User: The site on this DUF2795 domain-containing protein from a Chloroflexota bacterium mixes nonpolar helical surface with acidic side chains and a loop. How can a binder cover the greasy parts while satisfying the polar groups it takes out of water?

Target: MARLSLATNGMQEMQASEAASQFVEGLDYPISKDAIIAAAREASVGPTLEEALKKLPEREYSGPEDLTQALNAAA

Starting minibinder: EEEIRREAEEAMEEFKAALDEARGQDPRAYQLLTFALGQFLLGVRETGRIPEEKARRILARMRELVSRIDSERLRRAFERLRRAVLRFAAQ

Advisor: We can compare each binder mutant with the working design, the best one so far. All structures and binding changes here are computed, with no measurement to confirm them.

User: What does L32F+F35D do?

Advisor: It is predicted to bind far worse, with no reliable pose. Originally, binder L32 rests on target G26, and binder F35 covers target F23, G26, L27, A39 and A43. A charge on that nonpolar patch is probably costly, though neither replacement is tested alone.

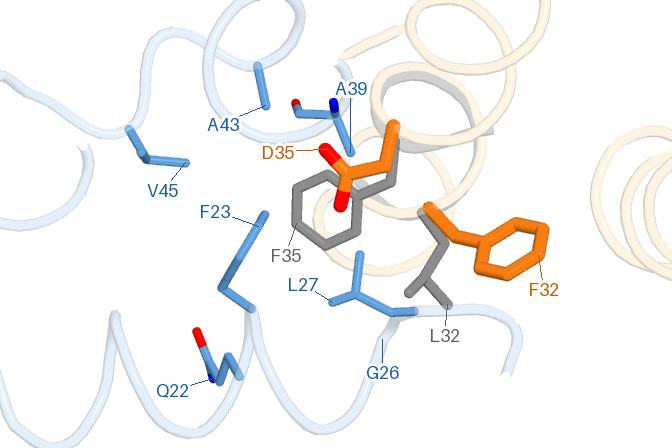
L32F+F35D is laid onto the earlier pose near target F23, G26 and L27, with old side chains gray, new ones orange and target residues blue. Dashes in these pictures mark polar contacts in a single prediction; the text counts only contacts that most of the models share.

User: And L42Y?

Advisor: This mutant scores above the start and becomes the working design. Tyrosine meets target D34, A35 and A38 as leucine does, perhaps covering them more fully. Binder Q39 and K54 gain hydrogen bonds to the target's D28 backbone, while some contacts with target Q22, G26 and A39 disappear.

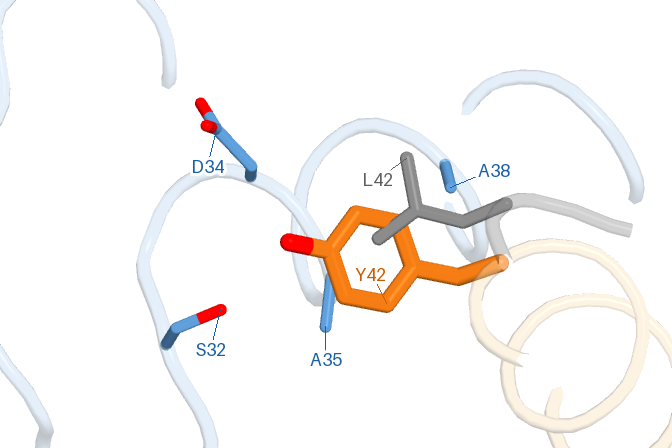
L42Y is shown beside target D34, A35 and A38.

User: What about R61S?

Advisor: It is predicted to be very damaging, leaving the binder's placement uncertain. Binder R61 only grazes target E25, G26 and L27, so its contacts do not explain the large drop. Its charge may help against this acidic surface.

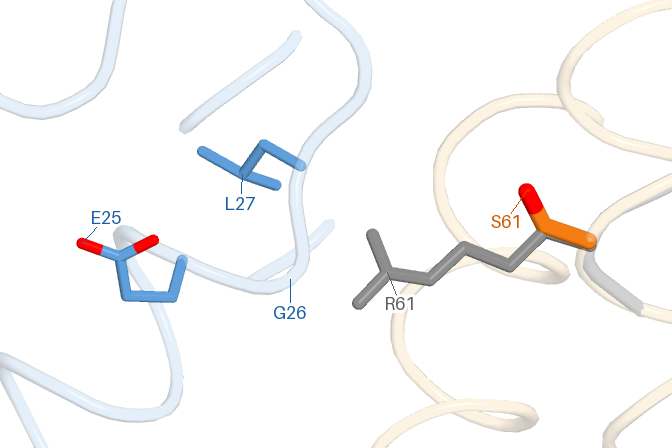
R61S is overlaid on the earlier pose near target E25, G26 and L27.

User: How does Q39L+Y42F fare?

Advisor: It scores far below the working design and has no dependable pose. Binder Q39 touches target L27 and I31 and hydrogen-bonds to the target's D28 backbone, which leucine's side chain cannot do. Binder Y42 also loses its hydroxyl, so either change could matter.

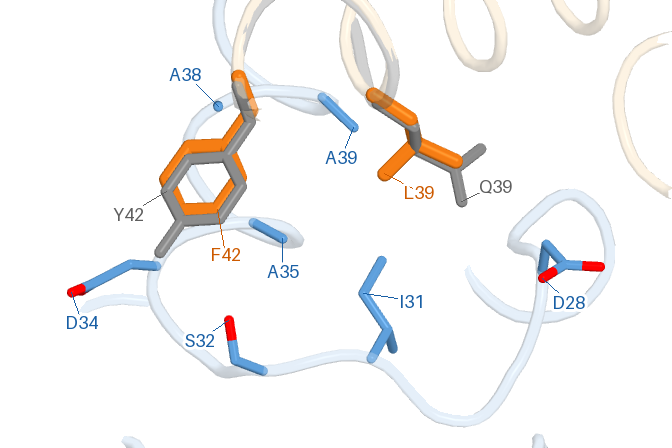
Q39L+Y42F is laid onto the earlier pose by target D28, I31 and A35.

User: What happens with K54F?

Advisor: Binding is predicted to be much worse, and no convincing pose emerges. Binder K54 forms a salt bridge with target D28 and hydrogen bonds to the backbone of target D28 and P30. A phenyl ring can supply neither interaction.

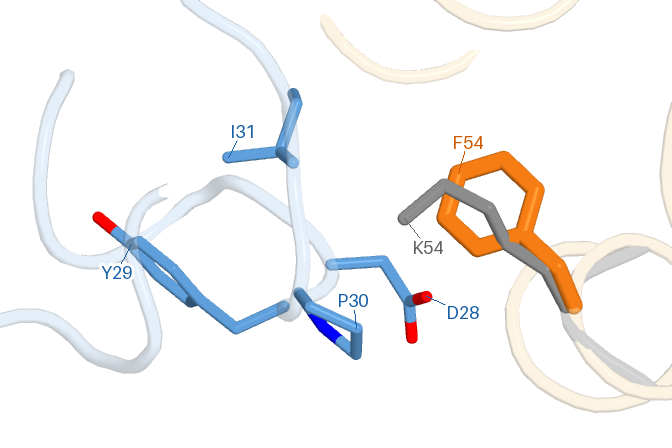
K54F is superimposed on the earlier pose near target D28 and P30.

User: And K16H+T34I?

Advisor: The pair is predicted to bind worse. Binder position 16 loses its faint touch on target E42, while position 34 stays against target A43. Binder Q39 and R61 actually gain hydrogen bonds to the target backbone, so the contacts offer no clear explanation.

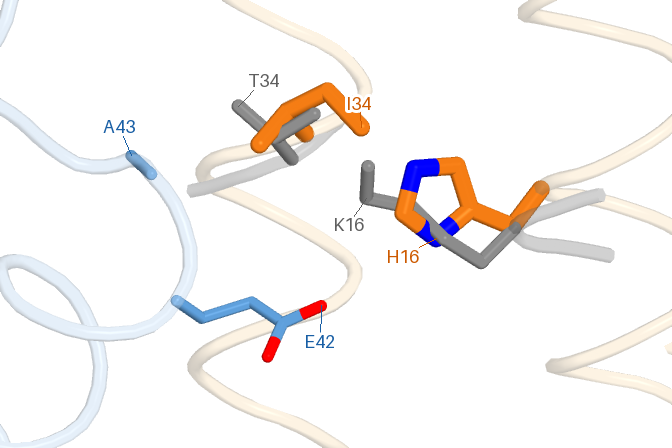
K16H+T34I is shown with target E42 and A43.

User: What does F35I do?

Advisor: It is predicted to be advantageous and joins L42Y in the working design. Isoleucine keeps target F23 and G26 and trades A43 for L27. Binder L32 now meets target Q22, and binder R61 rests on target G26 and hydrogen-bonds to the E25 backbone. The smaller, branched side chain may let its neighbours settle closer.

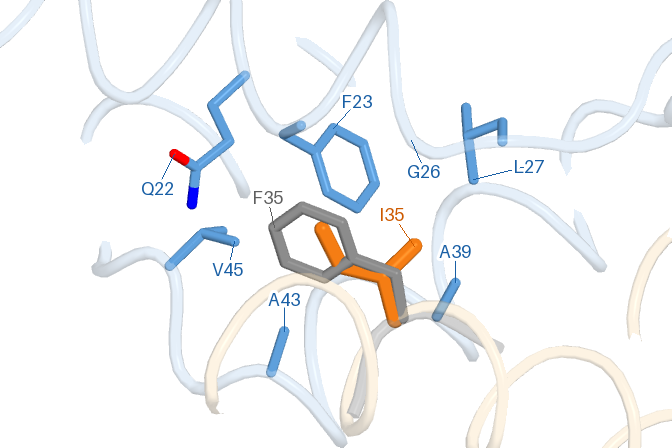
F35I is shown among target F23, G26, L27 and A43.

User: How about K16D+I35L?

Advisor: This scores below the working design. Aspartate puts a negative charge near target E42, suggesting repulsion. Leucine keeps isoleucine's partners and adds target A39 and A43, but binder R61 loses its bond to the target's E25 backbone. The two replacements' effects cannot be separated.

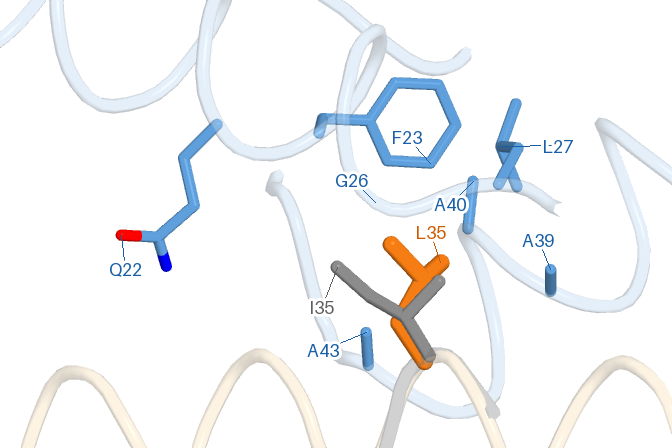
I35L is shown near target F23, L27, A39 and A43.

User: And R28A+R57K?

Advisor: The mutant is predicted to bind far worse. Alanine gives up binder R28's hydrogen bond to target Q22. Lysine keeps binder R57's salt bridge to target D28 but not its packing, and binder K54 loses its own bridge there. Either region could be responsible.

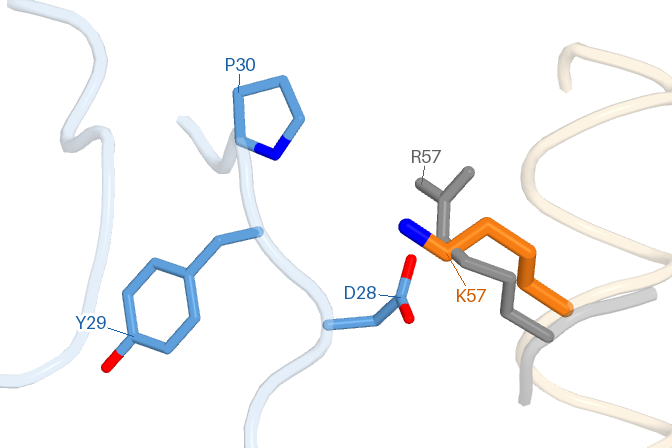
R57K is shown beside target D28, Y29 and P30.

User: What comes of Y42F+R61L?

Advisor: Together they are predicted to be very damaging. Phenylalanine retains target D34, A35 and A38, whereas leucine loses binder R61's hold on target G26 and the E25 backbone. Alongside R61S, this points to the arginine, without excluding a role for the tyrosine hydroxyl.

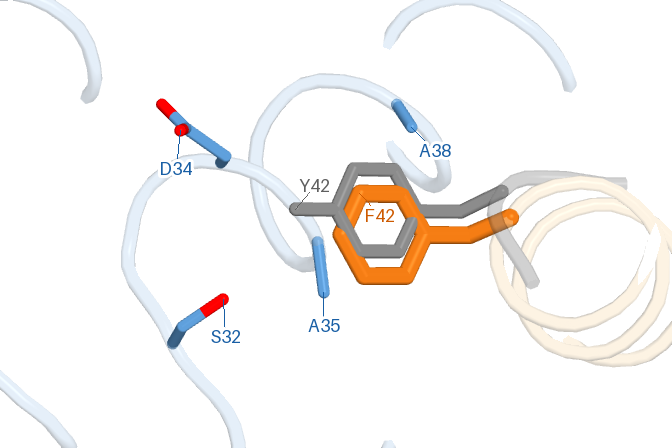
Y42F is shown against target D34, A35 and A38.

User: What about I58H?

Advisor: It scores far below the working design. Histidine still lies against target D28 and adds a hydrogen bond to it, but binder K54's salt bridge and R57's packing there vanish. The new bond apparently fails to repay the disturbance to its neighbours.

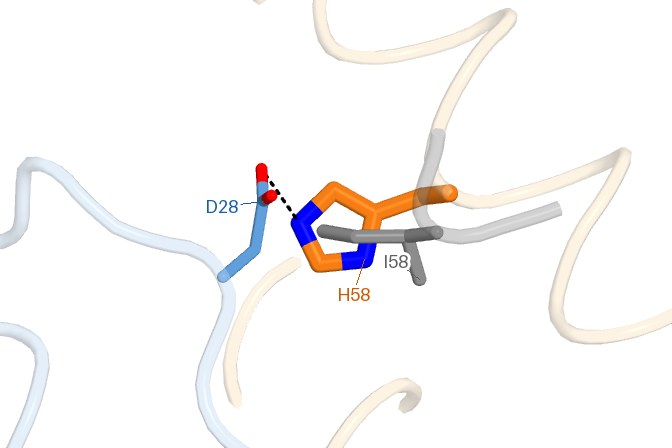
I58H is shown next to target D28.

User: And R28P?

Advisor: It is predicted to be tolerated, scoring about level, so the working design keeps arginine. A hydrogen bond to target Q22 persists, now involving backbone, which suggests the arginine side chain is dispensable.

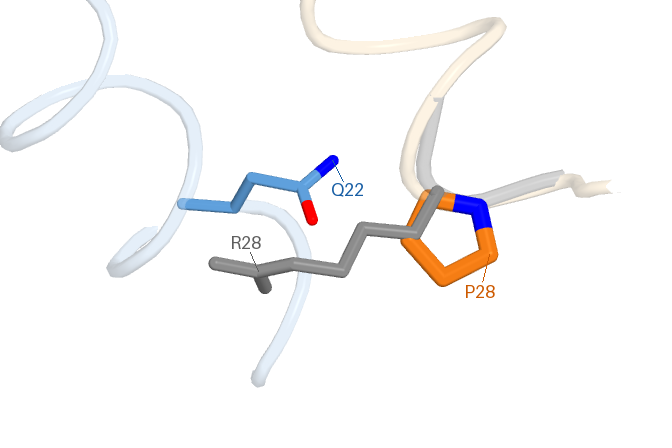
R28P is shown with target Q22.

User: How does Q39M+Y42F do?

Advisor: Predicted binding is much worse, and the pose changes. Binder position 39 loses target I31 and its bond to the D28 backbone, lying instead on target F23, G26 and L27. Binder position 42 shifts from target D34 toward A39 and E42. Glutamine may help fix the binder's alignment, but both of its replacements come with Y42F.

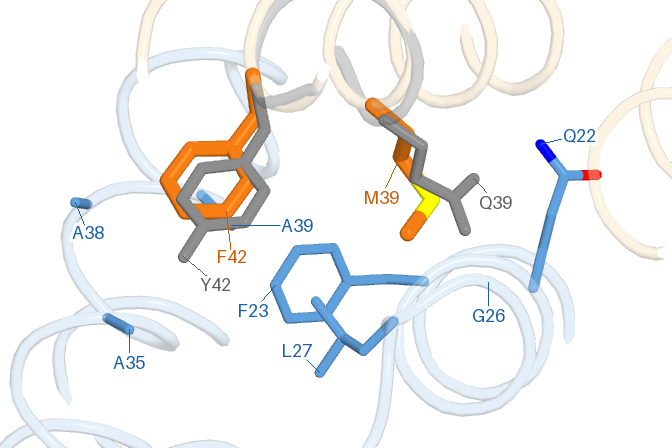
Q39M+Y42F is shown near target F23, L27 and A38, with the old binder laid onto the new pose.

User: What happens with K16R+A36K?

Advisor: This mutant is predicted to bind better, and both replacements enter the working design. Where binder K16 only brushes target E42, arginine forms a salt bridge and a hydrogen bond to its backbone. Binder A36 has no stable contact, but lysine reaches the target's G26 backbone and pairs with D28. Binder Q39 gains a bond to target D28, while some contacts lapse, including binder K54's salt bridge. Both replacements plausibly suit the acidic surface, but neither is isolated.

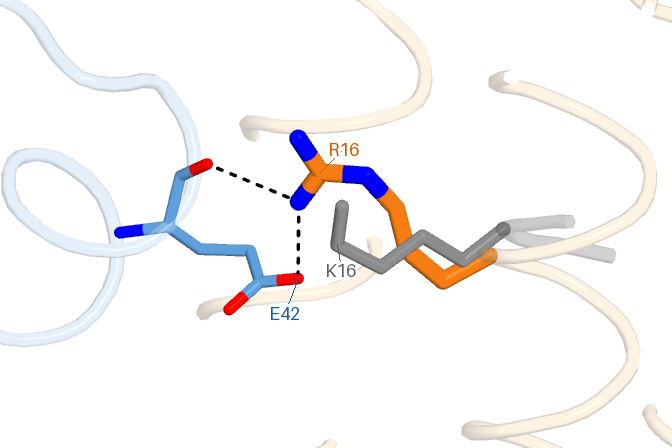
K16R is shown beside target E42.

User: And G38K+K54R?

Advisor: The pair is predicted to be very damaging, with no trustworthy pose. Binder G38 sits just within reach of target A38, A39 and E42, perhaps leaving no room for lysine. Arginine might also disrupt binder K54's bonds to the backbone of target D28 and P30.

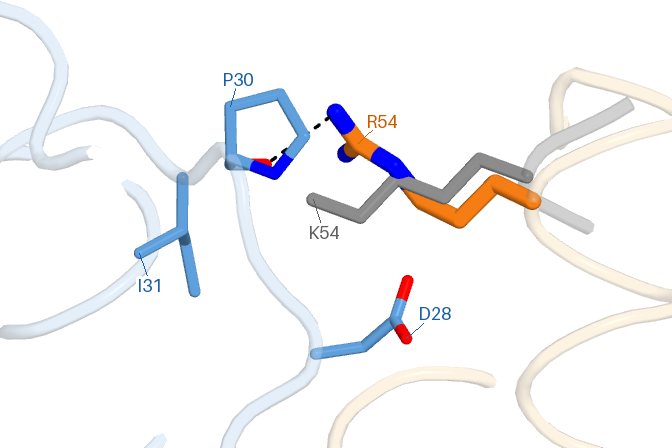
K54R is shown near target D28, P30 and I31.

User: What does Q25E do?

Advisor: It scores about the same and is not kept. Neither side chain makes lasting contact with the target, which fits the neutral result.

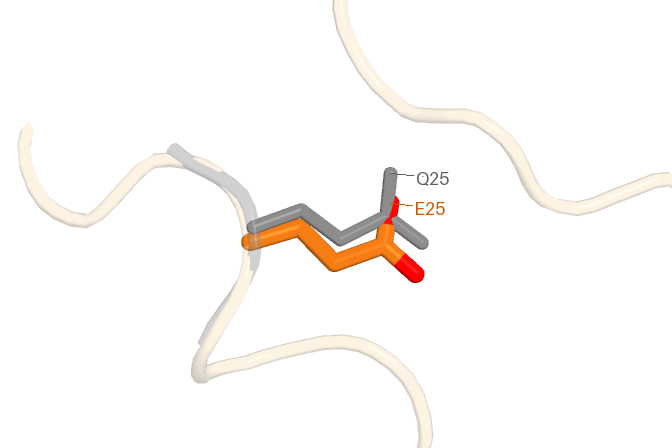
Q25E is shown with no target residue close enough to draw.

User: Which design ranks highest overall?

Advisor: The one carrying K16R+F35I+A36K+L42Y, which is predicted to bind far better than the start, with a confidently modelled interface.

Its sequence: EEEIRREAEEAMEEFRAALDEARGQDPRAYQLLTIKLGQFLYGVRETGRIPEEKARRILARMRELVSRIDSERLRRAFERLRRAVLRFAAQ

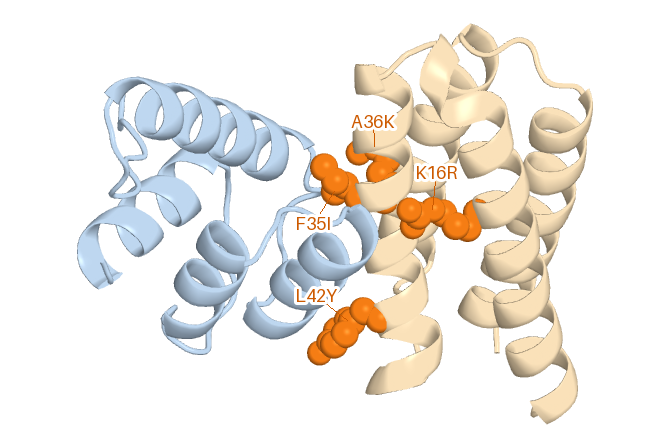
The whole complex shows the target in pale blue and the binder in pale orange, with K16R+F35I+A36K+L42Y as orange spheres.

User: So what does this target want from a binder?

Advisor: The predictions favor nonpolar packing bordered by positive charges and hydrogen-bond donors. For packing, they prefer isoleucine at binder position 35, against target F23, G26 and L27, and tyrosine at binder position 42, over target D34, A35 and A38.

Target D28 is the polar hub. In the best design, binder K36 and R61 pair with its charge, Q39 and K54 bond to its backbone, and I58 lies against it. Binder R16 engages target E42, though its predicted benefit is seen only together with K36.

The predictions disfavor serine at binder position 61, phenylalanine at 54 and histidine at 58. Less certainly, since these come from paired replacements, they argue against acids at binder positions 16 and 35, bulk at 38 and nonpolar side chains at 39.